# Designing a helical minibinder for a Prevotellaceae response regulator

The site posed a problem of mixed chemistry. Lysines and arginines lay among exposed aromatic rings and a few acidic groups, much of this on loops, so a binder had to cover nonpolar surface while accommodating the charges around it. The target was a response regulator receiver domain protein from Prevotellaceae, possibly just one domain of it, and the binder was a helical protein of 94 residues.

Target sequence: MKRNGGKLLFYTNTVDFRLVQIRDICVFLYDHEARVWTVIAAGCDRPLRLKRNVTKETLLKIDDSFVQVSQKHIININYLLEVRDNVCRFYPPFDKIDNVTVGRFFRRKLISRYNSL

Starting binder: DEARFILEMYRDIKEYFRLMIKELPEDSDFYRRLRRRFRRYERAVRRYFRRPGRADDDELERLVDEVMDEFERIFELMDEVEEELDREERRRRR

Co-folded model of the target and the binder:
């Protein structure tokens, strides 16, 4: 984990950008038709679209809390409240997100992040 | 850059393909469809990387579009396969 910044720069057009705290990011969602990742973060009233050349590997290296849970979803586990019927439920302010699923080949890796009781 | 992006996509899909194909019966419709679709995707990727160094911008764009079209198609098929594997797992656990 890099100590400096704790923020990511997202371009909103060719010259404008928005800074987002890593700890404010809940989930990255891949839109395969548009061929881009998007991000849902606190303080952003709309999902932010990333550049086309941003890869899954780039996103996963940003922070240890980012975990891939399906082919098209990377979550911040610090916001994960529960998984029910393979659907992720998140703590506020992300509690209305209901379209993030855990894929078959990703379940064990997600579970392995926790001690079970 | 674009070439690195396409290569990383290919590596990811290939790994996912290898995981899925192990779970499917070799005589199943999904097994045959997944292998066929992956081969088409792989050929599109290979055409992109084997392009002549003098390919113009229109030819390059067409090659990239073909890769991305095949990616969408295998991505959709993989979602179908995952749903079927989840249904099979639920049946066995009932």
């Amino acid at each position: 984990m890099k100590r400096n910044g704790g923020k990511l720069l997202f371009y909103t057009n060719t010259v404008d950008f928005r800074l987002v705290q890593i700890r404010d990011i809940c989930v990255f969602l891949y839109d395969h038709e548009a061929r881009v990742w998007t991000v849902i973060a606190a303080g952003c009233d709309r999902p932010l679209r990333l550049k086309r050349n941003v890869t899954k590997e780039t996103l996963l290296k940003i922070d240890d809390s980012f975990v891939q849970v399906s082919q098209k979803h990377i979550i911040n586990i610090n916001y994960l409240l529960e998984v029910r019927d393979n659907v992720c439920r998140f703590y506020p302010p992300f509690d209305k997100i209901d379209n993030v699923t855990v894929g078959r080949f990703f379940r064990r890796k997600l579970i392995s992040r926790y001690n079970s009781l | 850059d674009e070439a690195r992006f396409i290569l990383e996509m290919y590596r990811d899909i290939k790994e996912y393909f290898r995981l899925m194909i192990k779970e499917l019966p070799e005589d199943s419709d999904f097994y045959r469809r997944l292998r066929r679709r992956f081969r088409r995707y792989e050929r599109a990727v290979r055409r992109y990387f084997r392009r002549p160094g003098r390919a113009d911008d229109d030819e390059l764009e067409r090659l990239v579009d073909e890769v991305m079209d095949e990616f969408e198609r295998i991505f959709e098929l993989m979602d179908e396969v995952e749903e079927e594997l989840d249904r099979e797992e639920r049946r066995r656990r009932r």

Every structure and outcome here was computed, and none was measured. Each trial was built on and compared with the parent, meaning the best design up to that point. All substitutions were in the binder.

## 1. D79→E

Binder D79, on helix 3, only grazed target K72. Lengthening it left computed binding about the same, and the parent stayed. E79 reached K72 to form a salt bridge, but an exposed ion pair may earn little more than it costs in lost hydration.

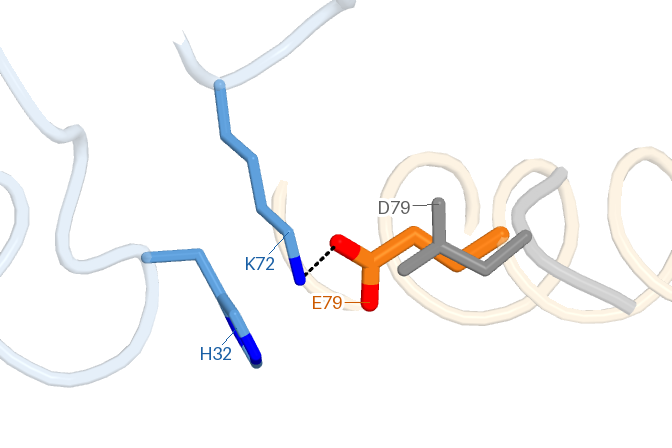
D79→E beside target H32 and K72, with the old side chain gray, the new one orange and target residues blue. Throughout, dashed lines are the polar contacts of just the one model drawn; only those that persist from model to model count as bonds in the text.

## 2. I6→V + F71→Y + E72→D

On helix 3, F71 packed against target Y30, while E72 lay on target H32, close to the like charge of target E33. I6, on helix 1, had no steady partner. The set was predicted to be helpful and became the parent.

D72 kept H32, no longer crowded E33 and paired with target R35. Y71 only brushed Y30, and V6 made no steady contact. Trading repulsion for attraction was a plausible cause, though it was not tested alone.

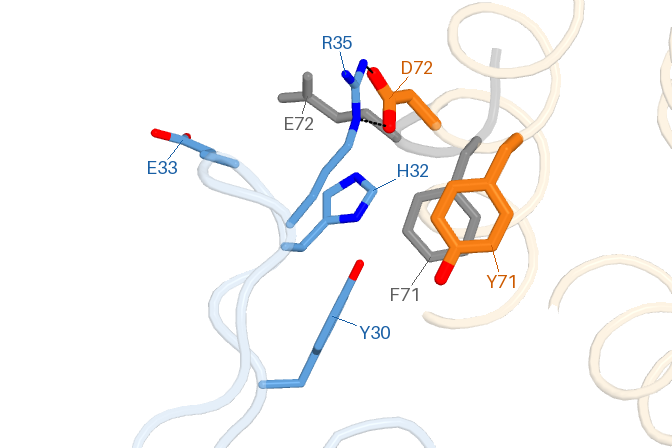
E72→D and F71→Y with target Y30, H32, E33 and R35.

## 3. R46→E + F75→L + L85→I

F75 rested on target Y30, H32 and Q71, and L85 on target R104 and F105. R46, on helix 2, had no lasting target contact. Predicted binding was weaker, and the set was dropped. The variant could not be placed reliably on the target. Reshaping two packing residues at once may have loosened the fit, but the charge reversal could also have contributed.

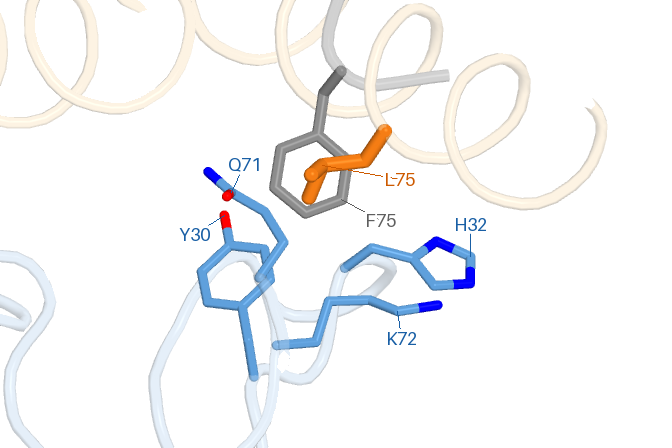
F75→L with target Y30, H32, Q71 and K72.

## 4. E82→K + D86→Y

E82 packed on target G103 and hydrogen-bonded to the backbone of target R104, while D86 lightly touched target N86 and R104. Computed binding went down sharply, so the parent was retained. No trustworthy binding arrangement emerged. Lysine cannot accept a backbone hydrogen bond, and removing two acids beside an arginine probably spoiled the charge match.

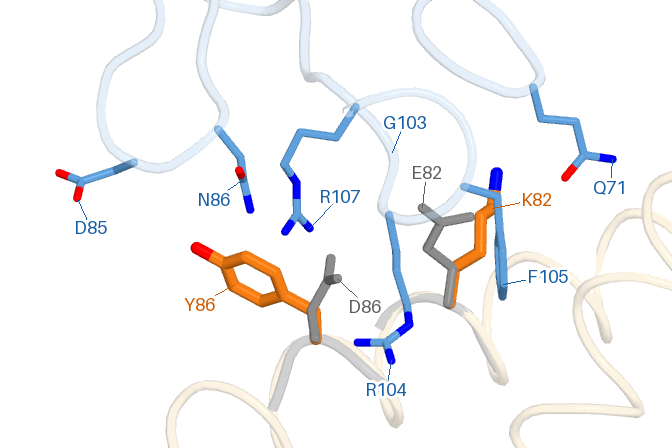
E82→K + D86→Y laid onto the parent's pose, near target N86, G103, R104, F105 and R107.

## 5. F75→M

Methionine replaced the ring that lay across target Y30, H32 and Q71. The substitution was predicted to be harmless but was not adopted. M75 held only Q71, and binder L85 lost target F105, while binder E82 and D86 gained contacts with target R104. These shifts may have cancelled, and a ring appeared dispensable here.

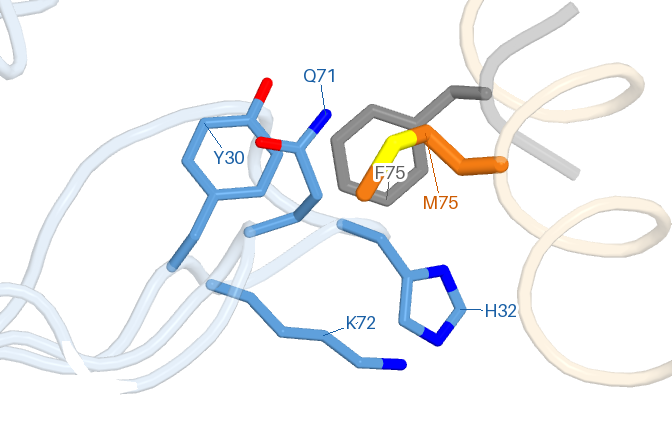
F75→M with target Y30, H32, Q71 and K72.

## 6. M68→H + E76→A + R93→Y

Along helix 3, M68 packed on target R35, E76 touched target H32, and R93 sat near the like charge of target R107. Predicted binding hardly moved, and the parent stood. H68 still met R35, A76 and Y93 had no steady partners, and binder Y71 settled onto target Y30. Either these changes mattered little or their effects offset one another.

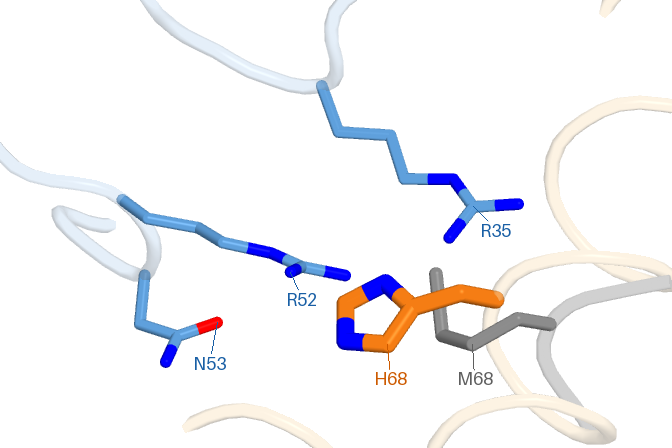
M68→H with target R35, R52 and N53.

## 7. Y16→E + E76→T

Y16, on helix 1, packed against target Q71, F105 and F106, and E76 against target H32. The pair was predicted to be very harmful and was discarded. The model found no convincing placement. Since E76 had already been removed without evident cost, the likelier cause was putting a charge where a ring had covered two phenylalanines.

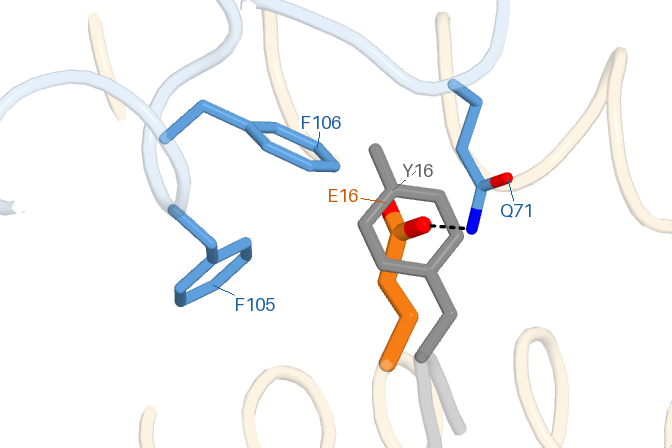
Y16→E with target Q71, F105 and F106.

## 8. D79→L

In this parent, D79 formed a salt bridge with target K72. With leucine there, computed binding was essentially unchanged, and aspartate stayed. L79 packed on target Q71, and binder F75 picked up K72. Nonpolar contact apparently made up for the ion pair.

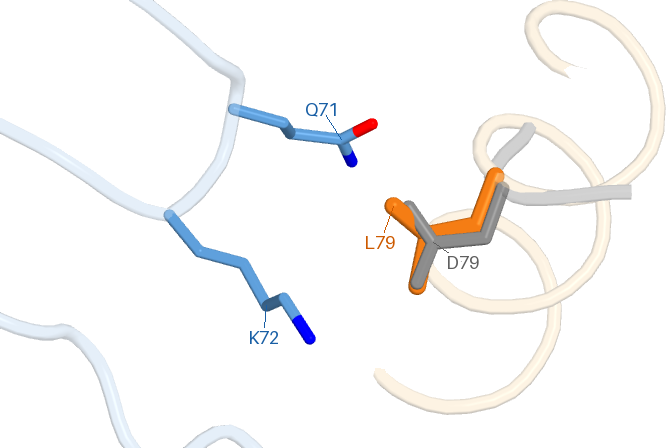
D79→L with target Q71 and K72.

## 9. D12→N + E23→K + Y71→F

On helix 1, D12 paired with target K56, and E23 paired with target R104 while packing on target F105. Y71 barely reached target Y30. Predicted binding was far weaker, and nothing was carried forward.

The variant had no dependable pose. Phenylalanine at 71 had been accommodated in the starting design, so suspicion fell on the acids: one was neutralized and the other reversed, each opposite a positive charge.

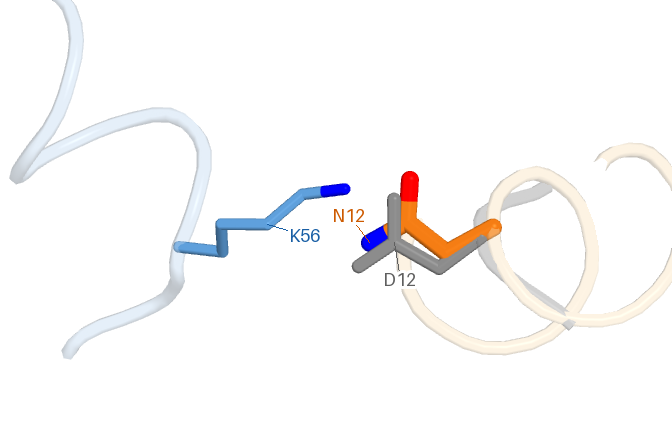
D12→N laid onto the parent's pose, beside target K56.

## 10. R4→Q + D79→E

R4, on helix 1, had no steady partner, and D79 was paired with target K72. Computed binding went up, making this the parent. E79 preserved the bridge, binder E82 gained packing on target R104, and Q4 stayed off the target. D79→E alone had been neutral in the starting design, so removing a positive charge may have helped against this basic site, though the background also differed.

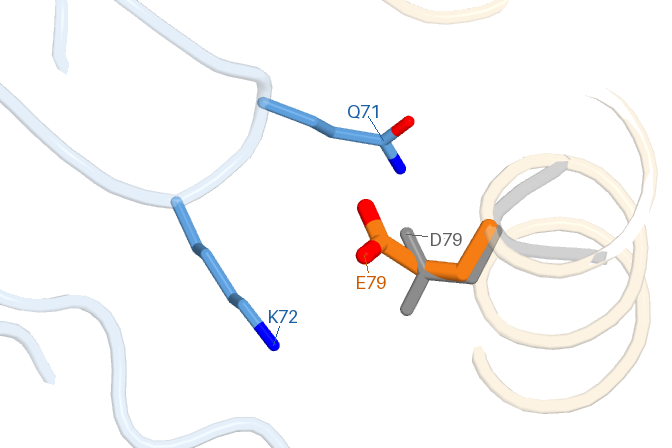
D79→E with target Q71 and K72.

## 11. M9→N + E89→D + R94→Q

Only E89, late in helix 3, had a steady partner, target R104. M9 lay on helix 1 and R94 at the chain's end. Predicted binding was stronger, and all three were kept. D89 retained the salt bridge, and neither N9 nor Q94 engaged the target. The contacts did not explain the gain.

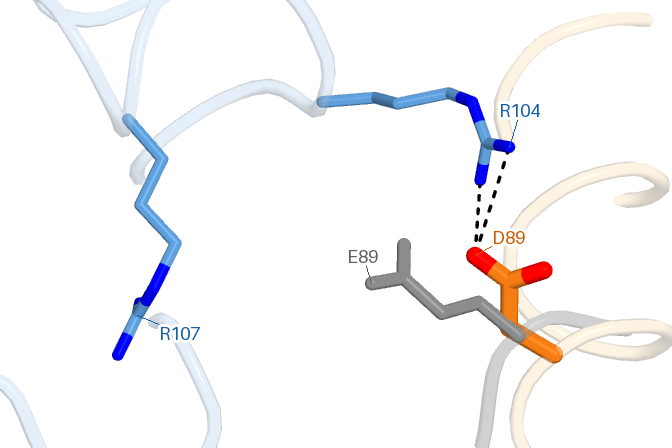
E89→D with target R104 and R107.

## 12. F75→W + E76→Q

F75 covered target Y30, H32 and Q71, with E76 also on H32. The combination was predicted to be harmful and was set aside. W75 added target K72, but Q76 let go of H32, binder Y71 lost Y30, and binder E82 lost target G103. The larger ring may have gained its contact by displacing the rest of the helix.

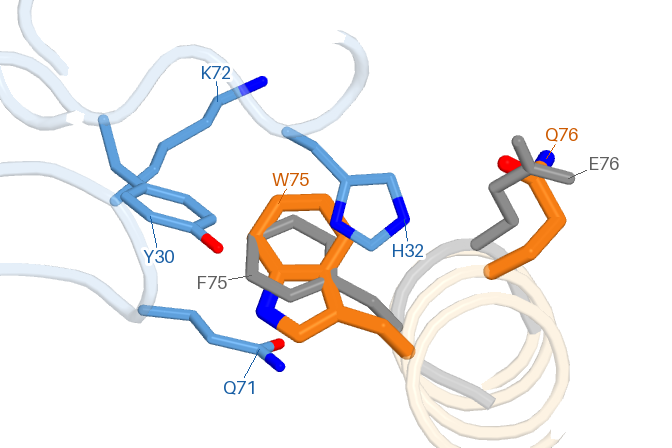
F75→W + E76→Q with target Y30, H32, Q71 and K72.

## 13. M20→L + E76→R

M20, on helix 1, packed on target F105, and E76 on target H32. Computed binding rose, and the variant became the parent. L20 stayed on F105, R76 had no steady partner, and binder E82 lost target G103. Leucine may have covered the ring with less loss of flexibility, or removing E76 may have eased repulsion from target E33. Neither was tested alone.

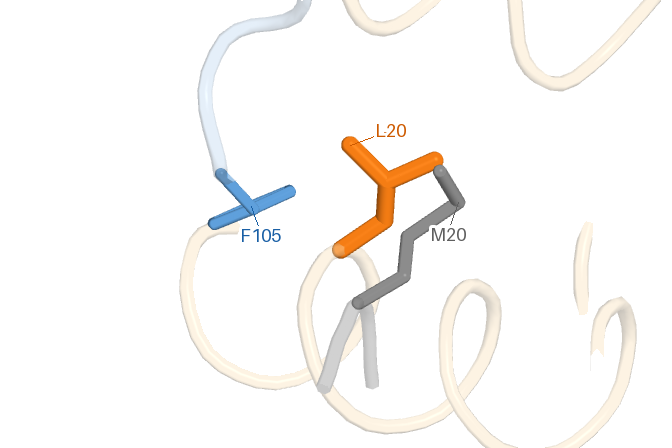
M20→L with target F105.

## 14. I13→V + D69→A

I13, on helix 1, skimmed target Q71, and D69, on helix 3, formed a salt bridge with target R35. Trimming both weakened predicted binding, so they were left as before. V13 fell out of contact and A69 scarcely touched R35. The lost ion pair was the more obvious explanation, although valine also favors helices less than isoleucine does.

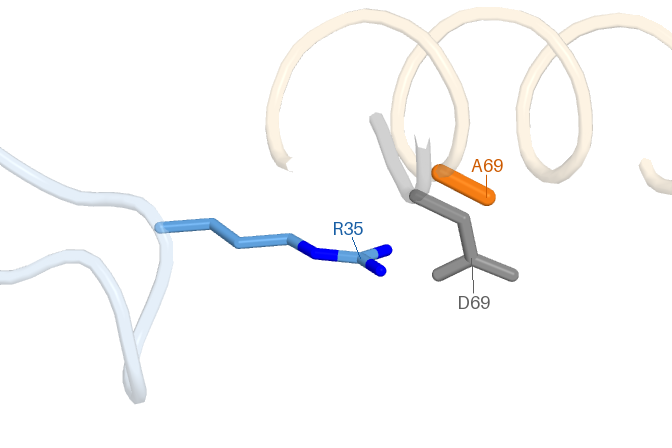
D69→A with target R35.

## 15. M68→I

M68 lay against target R35. This single substitution was predicted to be helpful and was carried forward. I68 packed on both R35 and target R52. Binder E2 and F5 also engaged R52, and binder D12 hydrogen-bonded to target Q71. The branched side chain probably offered the arginines' nonpolar stems a better surface than methionine or histidine had.

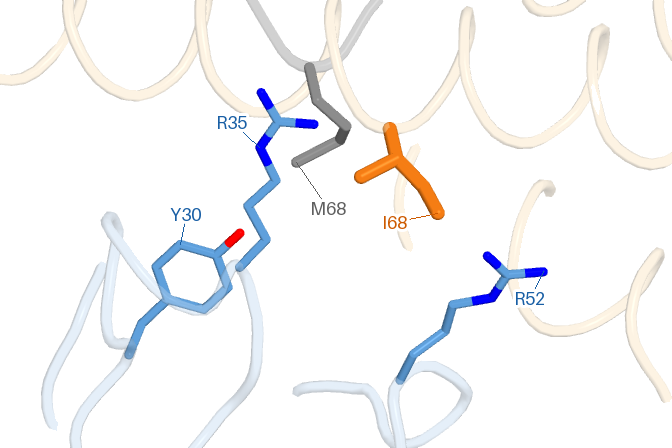
M68→I with target Y30, R35 and R52.

## 16. E2→Y + F75→L

E2, at the start of helix 1, paired with target R52, and F75 touched target Y30, H32, Q71 and K72. Predicted binding was stronger, and the pair entered the parent.

Y2 packed on target N53, and L75 kept Y30 and H32. Binder D72 gained a hydrogen bond to Y30 and packing on H32, while binder Y16 lost target F106. The smaller leucine may have let helix 3 settle closer. It had also been part of the weaker variant in trial 3, so its companions or background evidently mattered.

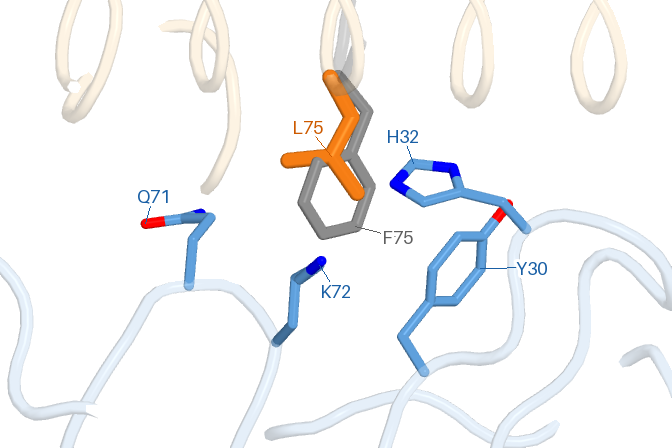
F75→L with target Y30, H32, Q71 and K72.

## 17. E23→D

E23 bridged to target R104 and leaned on target F105. Shortening it was predicted to be harmless, with no clear gain, so glutamate remained. D23 kept the bridge but lost F105, and binder Y2 picked up target R52. Charge seemed more important here than length.

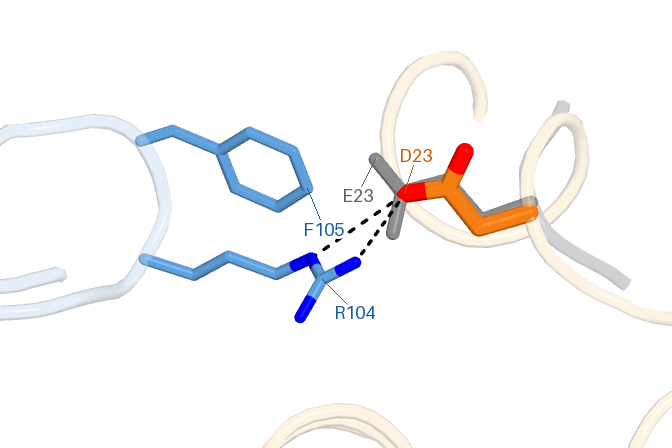
E23→D with target R104 and F105.

## The final design

The best design was that of trial 16. Its predicted binding was far stronger than at the start, and its interface was modelled with confidence.

Final binder: DYAQFVLENYRDIKEYFRLLIKELPEDSDFYRRLRRRFRRYERAVRRYFRRPGRADDDELERLVDEVIDEYDRILRLMEEVEEELDREDRRRRQ

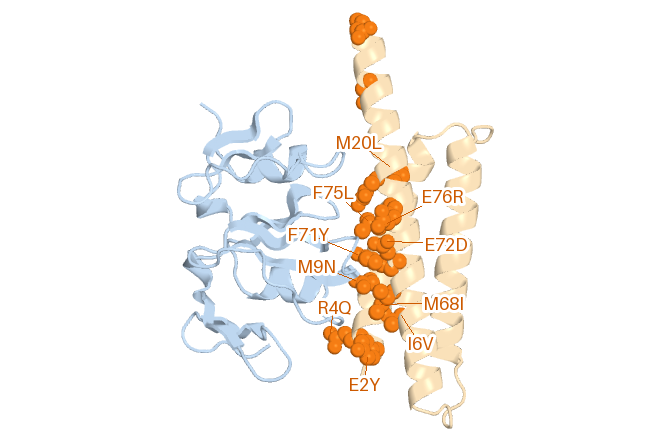
The whole final complex, with the target pale blue, the binder pale orange and side chains that differ from the start as orange spheres.

## What the predictions favored

The predictions favored acids facing the target's positive charges. Binder D12 met target K56, E61 and D65 met R52, D69 and D72 met R35, and E79 met K72. Target R104 gathered binder E23, D86 and D89, with E82 bonding to its backbone.

Between these pairs, the models favored closely fitting nonpolar groups: binder Y16, L19 and L20 over target F105, a branched I68 against target R35 and R52, and Y71 with a medium-sized residue at 75 by target Y30 and H32. Binder Y2 and F5 covered target N53. Positions 76 and 79 tolerated varied chemistry.

The changes to avoid, all inferred from combined substitutions, were a charge at binder position 16, lysine at 23 or 82, loss of the acids at 12, 69 or 86, and tryptophan at 75.